# A nanobody against an Acinetobacter isochorismatase family protein

A surface of leucines and prolines mixed with histidines and charged groups poses a problem of both shape and chemistry. A binder has to cover the nonpolar parts without crowding them or stranding polar groups away from water. Here the target was an isochorismatase family protein from an unclassified Acinetobacter, possibly one domain of it, and the binder was a nanobody. All structures and binding outcomes were predictions from modelled complexes, not measurements.

Target sequence: MSAPQNKQALIVLDMQNGLFHAPQPPFEAHQLLQNINQLIDYAHLKQIPVFAIRHVGSDHTPLASTSPLTQFIAELNIDHDLDQVLEKTRPNCFFQTNLEQRLKSLNIQELIVCGLKTEFCIDSTCRAAKDLRCN

Starting nanobody: QVQLQESGGGLVQPGGSLRLSCAASGRTISGYGASWFRQAPGKEREFVAVALPSGGITFYADSVQGRFTVSRDDAKNTVYLQMNSLKPEDTAVYYCAITRISPEEPDEIYWGQGTQVTVSS

Folding the sequences together gives this model.
Amino acid sequence: MSAPQNKQALIVLDMQNGLFHAPQPPFEAHQLLQNINQLIDYAHLKQIPVFAIRHVGSDHTPLASTSPLTQFIAELNIDHDLDQVLEKTRPNCFFQTNLEQRLKSLNIQELIVCGLKTEFCIDSTCRAAKDLRCN
Amino acid sequence: QVQLQESGGGLVQPGGSLRLSCAASGRTISGYGASWFRQAPGKEREFVAVALPSGGITFYADSVQGRFTVSRDDAKNTVYLQMNSLKPEDTAVYYCAITRISPEEPDEIYWGQGTQVTVSS
């Protein structure tokens, strides 16, 4: 049982319109959303920092940061005043983002990763969070 | 080879209507987001509307909300844009695009060649 002195952050990956509303069965997507929102609500209650990360592409394309496809789904419980939002262009969430710097500034030692894709941890330089219990 | 061919553009008076079509070949549009963009002379290409791959979900730019309707017919491999209450500022070349996002693979974006819409008295 890990000691509570490990500072944690919650990473929410790619819960955006263009990925969530793909032609996957809605039943699996709805259960995933419920589980992610429970984690977000728990993180808010325990004052665990939440980072929501969305995949974007080039300006003036369907993948622009202003495109509906790259916006978070409306049902995600992200608090825009409290939680941090990052944009990524590669599977590696640390590539050309300031995520590592933000995590270090908060002394984060452990990551809880959830979302539509979990490749976030492949190239991570932070402590591994691959044992996430995102049901 | 994926090809998108727009049609239905033309000259129309303010307040008029046009329906654009975008026929895809070489790939089914099933599983792709279907979008319309436009580019007026001297301006950057801008988003107009998108129909998501499933759920009947659509999004619109603020400037066309309530006037334009995007739709898709996956069985006919075709995307549509119904444009009503047209204004001179809607004058542009309209492009369709299909897009599939994947954080694990290169994003797929395919563009049409464009069709001119001119709104003028």

Numbering runs sequentially along each chain, without an antibody scheme. Every substitution was made in the binder, on the best design so far, called the template.

At the start, binder framework residues F37 and W111 lay against target T61 and P62. CDR2 ran along target H21, P23, P68 and L69, while CDR3 reached target L19, H55 and L63.

## CDR2 and the adjoining face of CDR1

When L52A and P53F were applied to CDR2 in trial 1, predicted binding stayed about the same. F53 spread from target P23 onto G18, H21 and A22. However, A52 gave up the leucine's packing on target H21, and binder S54 lost its hydrogen bond to that residue's backbone. Gains and losses may have cancelled, and the template was kept.

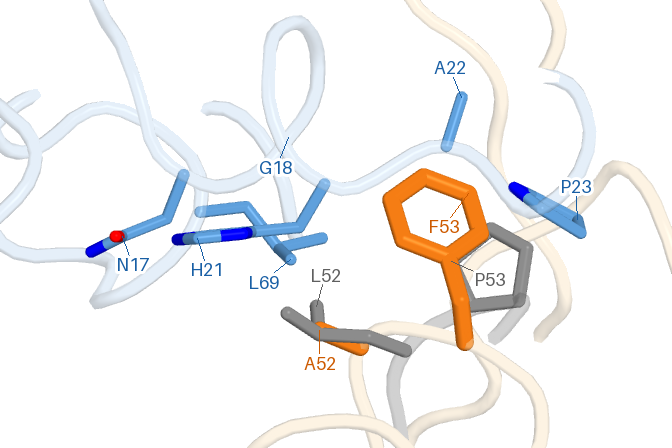
P53F and L52A near target G18, H21, A22, P23 and L69, with old side chains gray, new ones orange and target residues blue. Throughout, dashed lines are the polar contacts of just the one model drawn; the text counts only contacts that most of the models share.

In trial 2, S35I in CDR1 weakened predicted binding. The serine had only grazed target P62, whereas isoleucine packed against P62 and L69. Binder E44 gained a hydrogen bond to target H60, and binder T99 lost target L63. The added contact did not pay, perhaps because a branched side chain fitted this space poorly.

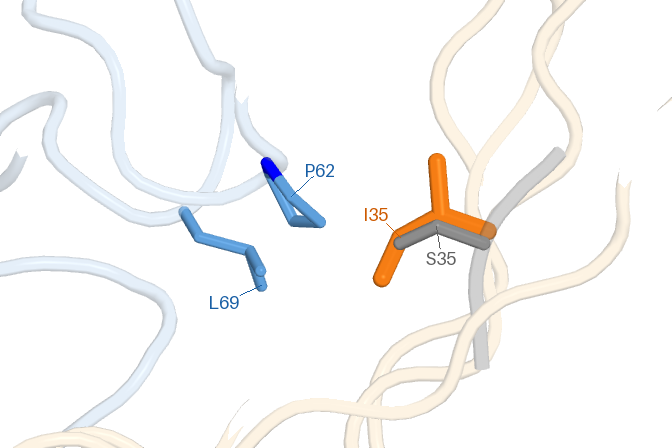
S35I beside target P62 and L69.

Relative to the template, L52W and I57S in CDR2 with P103S in CDR3 made a far poorer predicted binder in trial 3. Binder L52 and I57 had both rested on target H21, so one partner of that ring grew much larger while the other became small and polar. No reliable pose emerged, leaving the cause uncertain.

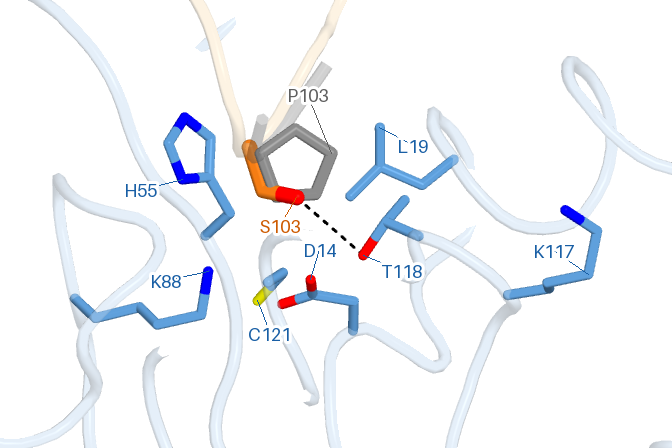
P103S among target D14, L19, K88 and K117.

Trial 4 paired S35I in CDR1 with V50T in CDR2, and predicted binding fell sharply. Binder V50 had packed against target P68 and L69. Threonine has a similar shape but brings a hydroxyl to that nonpolar patch, which may have compounded the cost of I35. The complex could not be modelled with confidence.

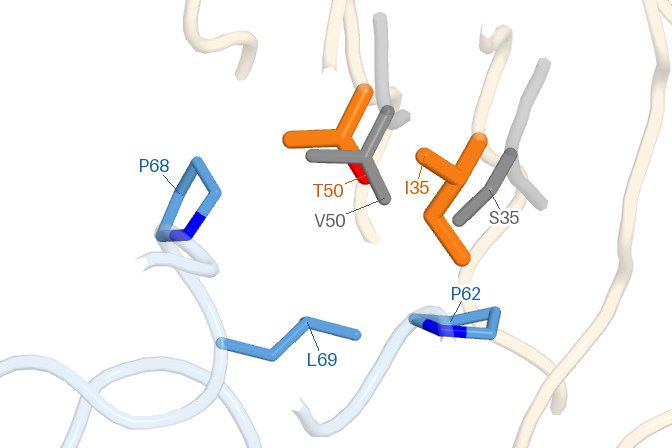
V50T and S35I near target P62, P68 and L69.

## The CDR3 tip and the nonpolar patch beside it

Within CDR3, the P103E substitution of trial 5 left predicted affinity about the same. The proline had lightly brushed target D14, L19, K88, P91 and K117. Glutamate brought a negative charge close to target D14, a repulsion that the nearby lysines may have offset. It was not carried forward.

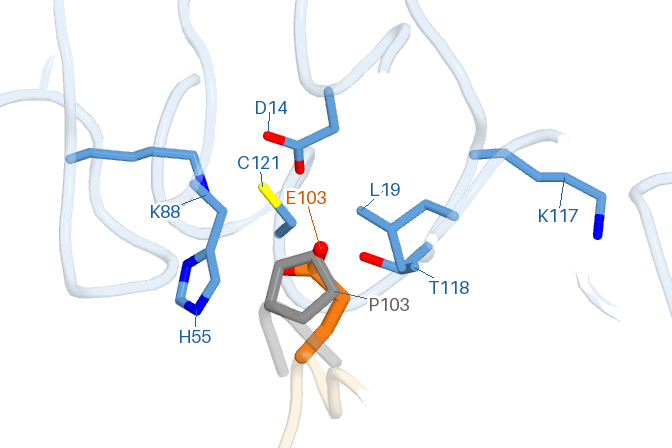
P103E near target D14, K88 and K117.

Trial 6 returned to CDR1 with S35Y, which hurt predicted binding. Unlike the serine, tyrosine packed on target P62 and L69 and hydrogen-bonded to their backbones and to S67. Yet binder V50 lost target L69, and binder T99 lost target L63. The ring apparently made its contacts at its neighbours' expense, a reminder to inspect the residues around any substitution.

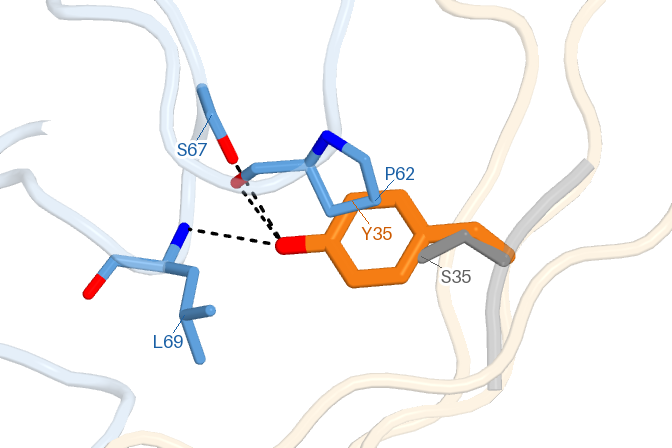
S35Y with target P62, S67 and L69.

When F59R was applied to CDR2 in trial 7, the model predicted weaker binding. Phenylalanine had spanned target N17 and P68, while arginine kept only P68 and formed no salt bridge. A flat, nonpolar ring probably suited this surface better than a flexible, charged chain.

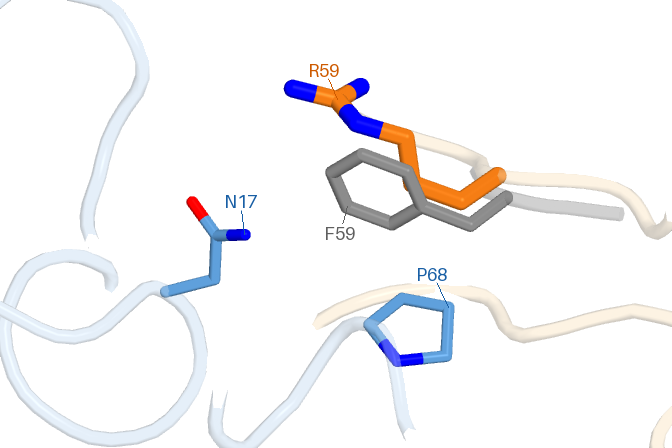
F59R beside target N17 and P68.

In trial 8, S35N in CDR1 and P53W in CDR2 strengthened predicted binding. N35 packed on target P62, which serine had hardly reached. W53 extended from target P23 onto H21 and A22 and hydrogen-bonded to the H21 backbone. Binder T99 again lost target L63, so that loss alone was unlikely to explain the results with I35 and Y35. Neither substitution could be credited separately, and both entered the template.

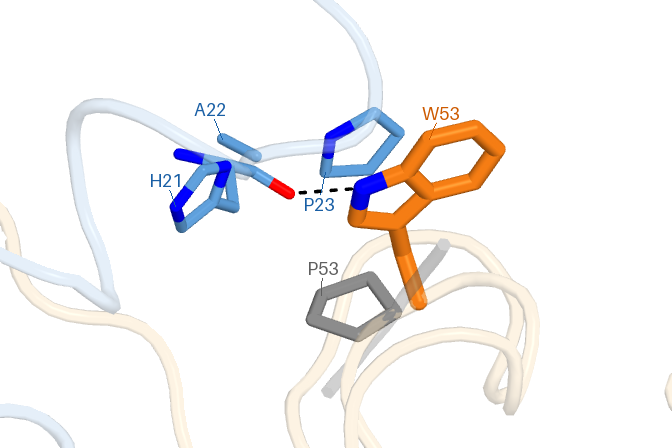
P53W alongside target H21, A22 and P23.

Relative to this template, I101M in CDR3 made a better predicted binder in trial 9. Methionine kept the isoleucine's contacts with target L19, H55, L63 and L69 and also reached G18 and T70. Its longer, unbranched chain probably followed the nonpolar recess more closely. Although binder W53 lost its hydrogen bond to target H21, M101 was carried forward.

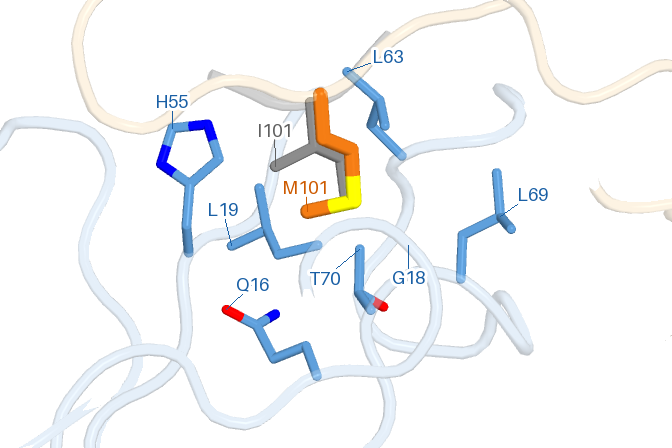
I101M among target G18, L19, H55, L63, L69 and T70.

Trial 10 combined N35R in CDR1 with I57V and F59R in CDR2, and predicted binding was much weaker. The original residues had packed on target P62, H21, and N17 with P68, respectively. R59 had already been unfavourable alone, and R35 plausibly added bulk and charge where room was limited. Without a dependable pose, this remained an inference.

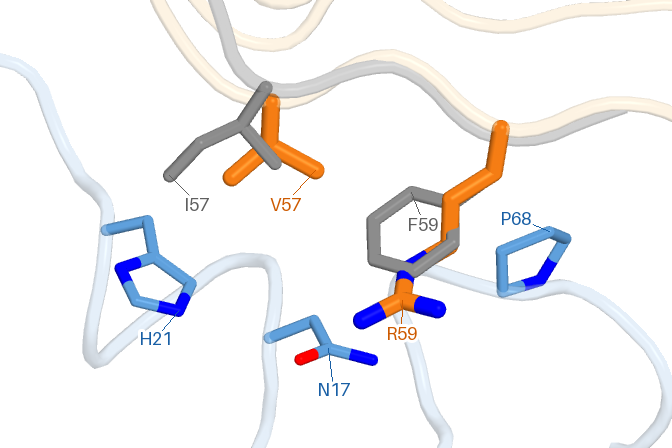
F59R and I57V near target N17, H21 and P68, with the variant laid onto the earlier design's pose.

## Along CDR3 and the loops that flank it

Within CDR3, the T99F, S102I and P103Q substitutions of trial 11 greatly decreased predicted affinity. F99 extended from target P62 onto L63 and L69, while binder M101 lost L69 and T70, suggesting competition for space. I102 made no lasting contact where serine had grazed target L19. P103 had by now settled against target L19, T118 and C121; glutamine instead packed on L19 and K117 and hydrogen-bonded to D14. The individual effects could not be separated.

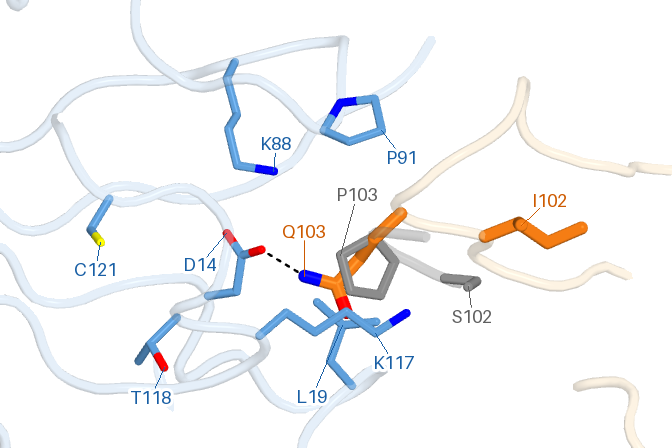
P103Q and S102I near target D14, L19 and K117.

Trial 12 brought I57V and F59Y in CDR2 together with P103R in CDR3, and they hurt predicted binding. R103 formed a salt bridge with target D14 and a hydrogen bond to the L116 backbone, and binder W53 regained its bond to target H21. Against that, binder V57 and L52 lost target H21, Y59 lost target N17, and binder I109 lost target T61. The new polar bonds apparently could not make up for the lost packing.

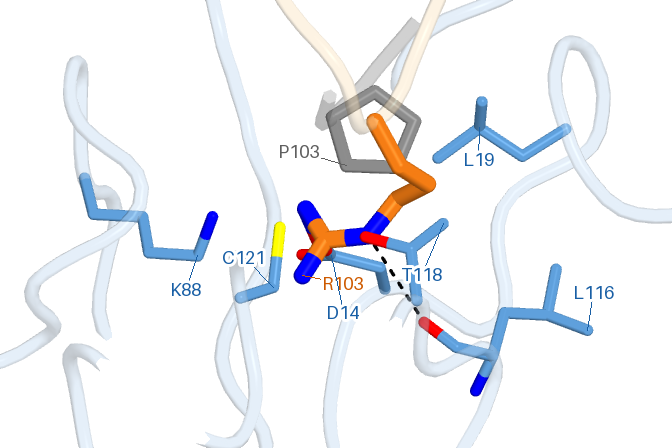
P103R with target D14, L19, L116 and T118.

When L52R in CDR2 was applied with A97G and D107E in CDR3, in trial 13, predicted binding dropped steeply. Binder L52 had packed on target H21 and L69, A97 had skimmed target P62, and D107 had hydrogen-bonded to target H55. Charge on a nonpolar patch, a looser backbone or a displaced carboxylate could each have contributed, but the pose was too uncertain to tell.

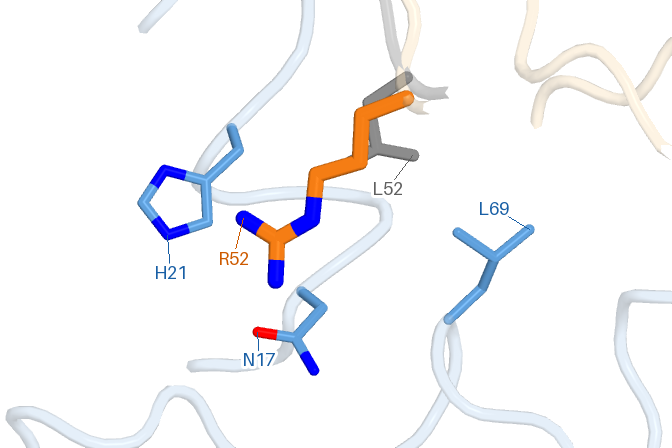
L52R near target N17, H21 and L69.

In trial 14, W53P in CDR2 with T99V and I109L in CDR3 left predicted binding about unchanged. The restored proline gave up packing on target P23, but binder S54 recovered its hydrogen bond to the target H21 backbone. V99 gained target L63 as L109 lost it. These exchanges suggested that tryptophan was not indispensable, though the template stayed as it was.

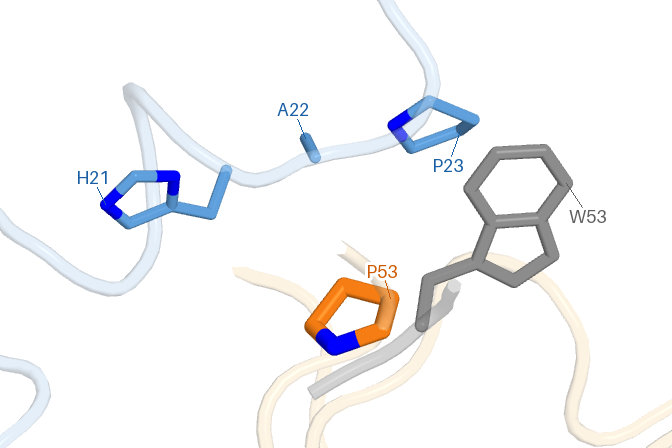
W53P beside target H21, A22 and P23.

## CDR1 and its neighbours in CDR2 and CDR3

Relative to the template, N35G in CDR1 and S102L in CDR3 made a poorer predicted binder in trial 15. Glycine removed the packing on target P62, and leucine found no steady partner where serine had brushed target L19. Binder W53 regained its hydrogen bond to target H21, to no net benefit. The result was consistent with position 35 needing some side chain, although L102 may have shared the cost.

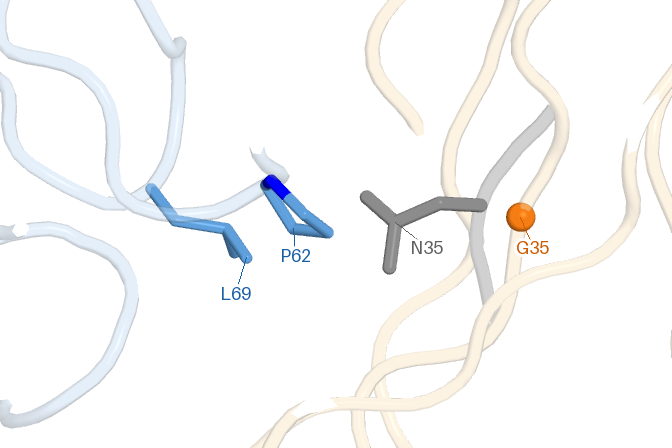
N35G near target P62 and L69.

Trial 16 placed T28D and G33I in CDR1 and I109V in CDR3, and predicted binding strengthened. Position 28 stayed clear of the target. I33 packed on target G18 and L69, where glycine had made no steady contact. V109 kept target P62 and L63 but released T61, and binder M101 lost target T70. The new nonpolar cover from I33 was a plausible explanation, though it was never tested alone. All three substitutions joined the template.

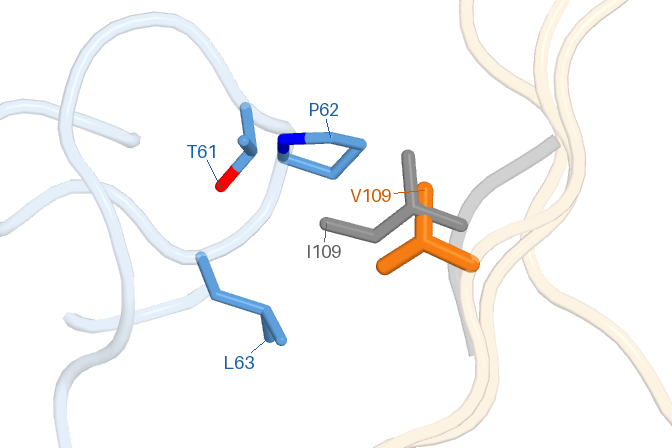
I109V with target T61, P62 and L63.

Within the binder, G31E in CDR1 and P103I in CDR3 barely altered predicted affinity in trial 17. Position 31 only skimmed target P23 with either residue. The proline had rested on target K117, and isoleucine added D14, L19, L116 and C121. The contacts did not explain why this broader packing brought no gain, and neither substitution was kept.

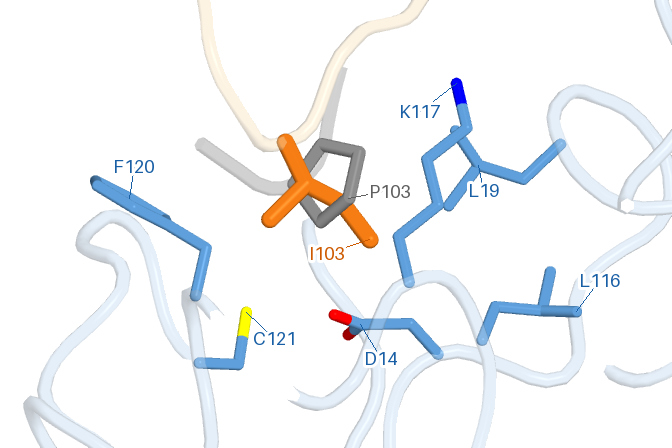
P103I among target D14, L19, L116, K117 and C121.

Trial 18 introduced I33Y in CDR1 and L52I in CDR2, which hurt predicted binding. Y33 kept target G18 and L69, reached P23 and hydrogen-bonded to the G18 backbone. I52 retained the leucine's contacts with target H21 and L69. Farther away, binder R45 lost its backbone hydrogen bond to target H60, so the larger ring or altered branching may have shifted the whole binder.

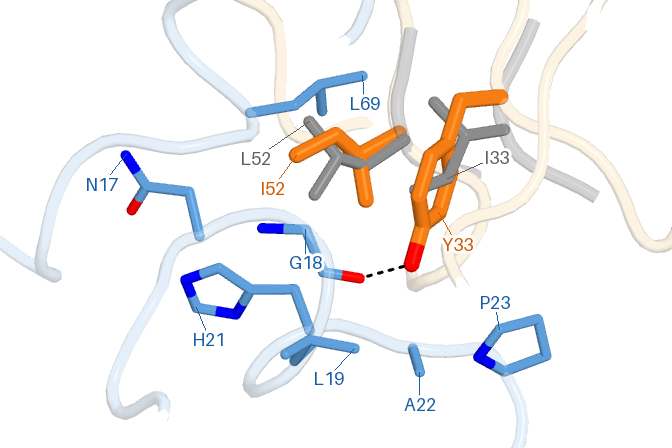
I33Y and L52I near target G18, H21, P23 and L69.

## The assembled interface

The best design came from trial 16 and carried T28D, G33I, S35N, P53W, I101M and I109V. It was predicted to bind far better than the starting nanobody, with a confidently modelled interface.

Final nanobody: QVQLQESGGGLVQPGGSLRLSCAASGRDISGYIANWFRQAPGKEREFVAVALWSGGITFYADSVQGRFTVSRDDAKNTVYLQMNSLKPEDTAVYYCAITRMSPEEPDEVYWGQGTQVTVSS

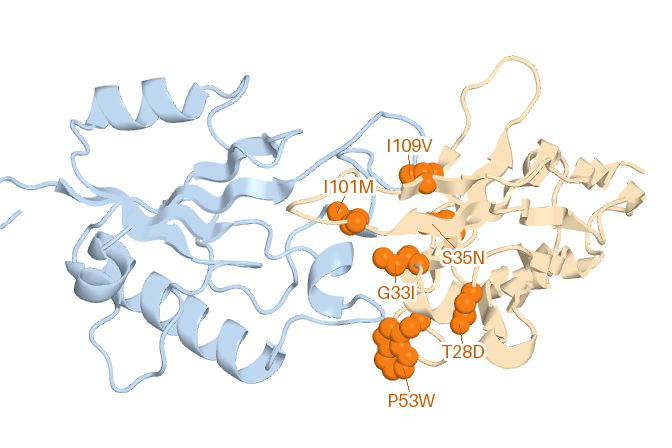
The whole final complex, with the target pale blue, the binder pale orange and side chains that differ from the start shown as orange spheres.

The predictions favoured well-fitted nonpolar cover over target G18, L19, P62, L63, P68 and L69. The clearest single gain was flexible methionine at binder position 101, and phenylalanine was preferred to arginine at 59. The best design also had isoleucine at 33, modest asparagine at 35 and compact valine at 109. Aliphatic V50, L52 and I57 covered target L69 and H21, while W53, on target P23, appeared more negotiable.

Binder F37, F47 and W111 supplied framework packing, and the R45 backbone hydrogen-bonded to target H60. None of these was varied. Binder D107 provided a short acidic partner for target H55.

The predictions argued against isoleucine or tyrosine at 35 and, less certainly, against large rings at 33 and 99, large aliphatic residues at 102, or polar replacements at 50, 52 and 57. Position 103 tolerated different chemistries without a clear reward. Overall, they favoured side chains that filled available space while leaving their neighbours' packing largely intact.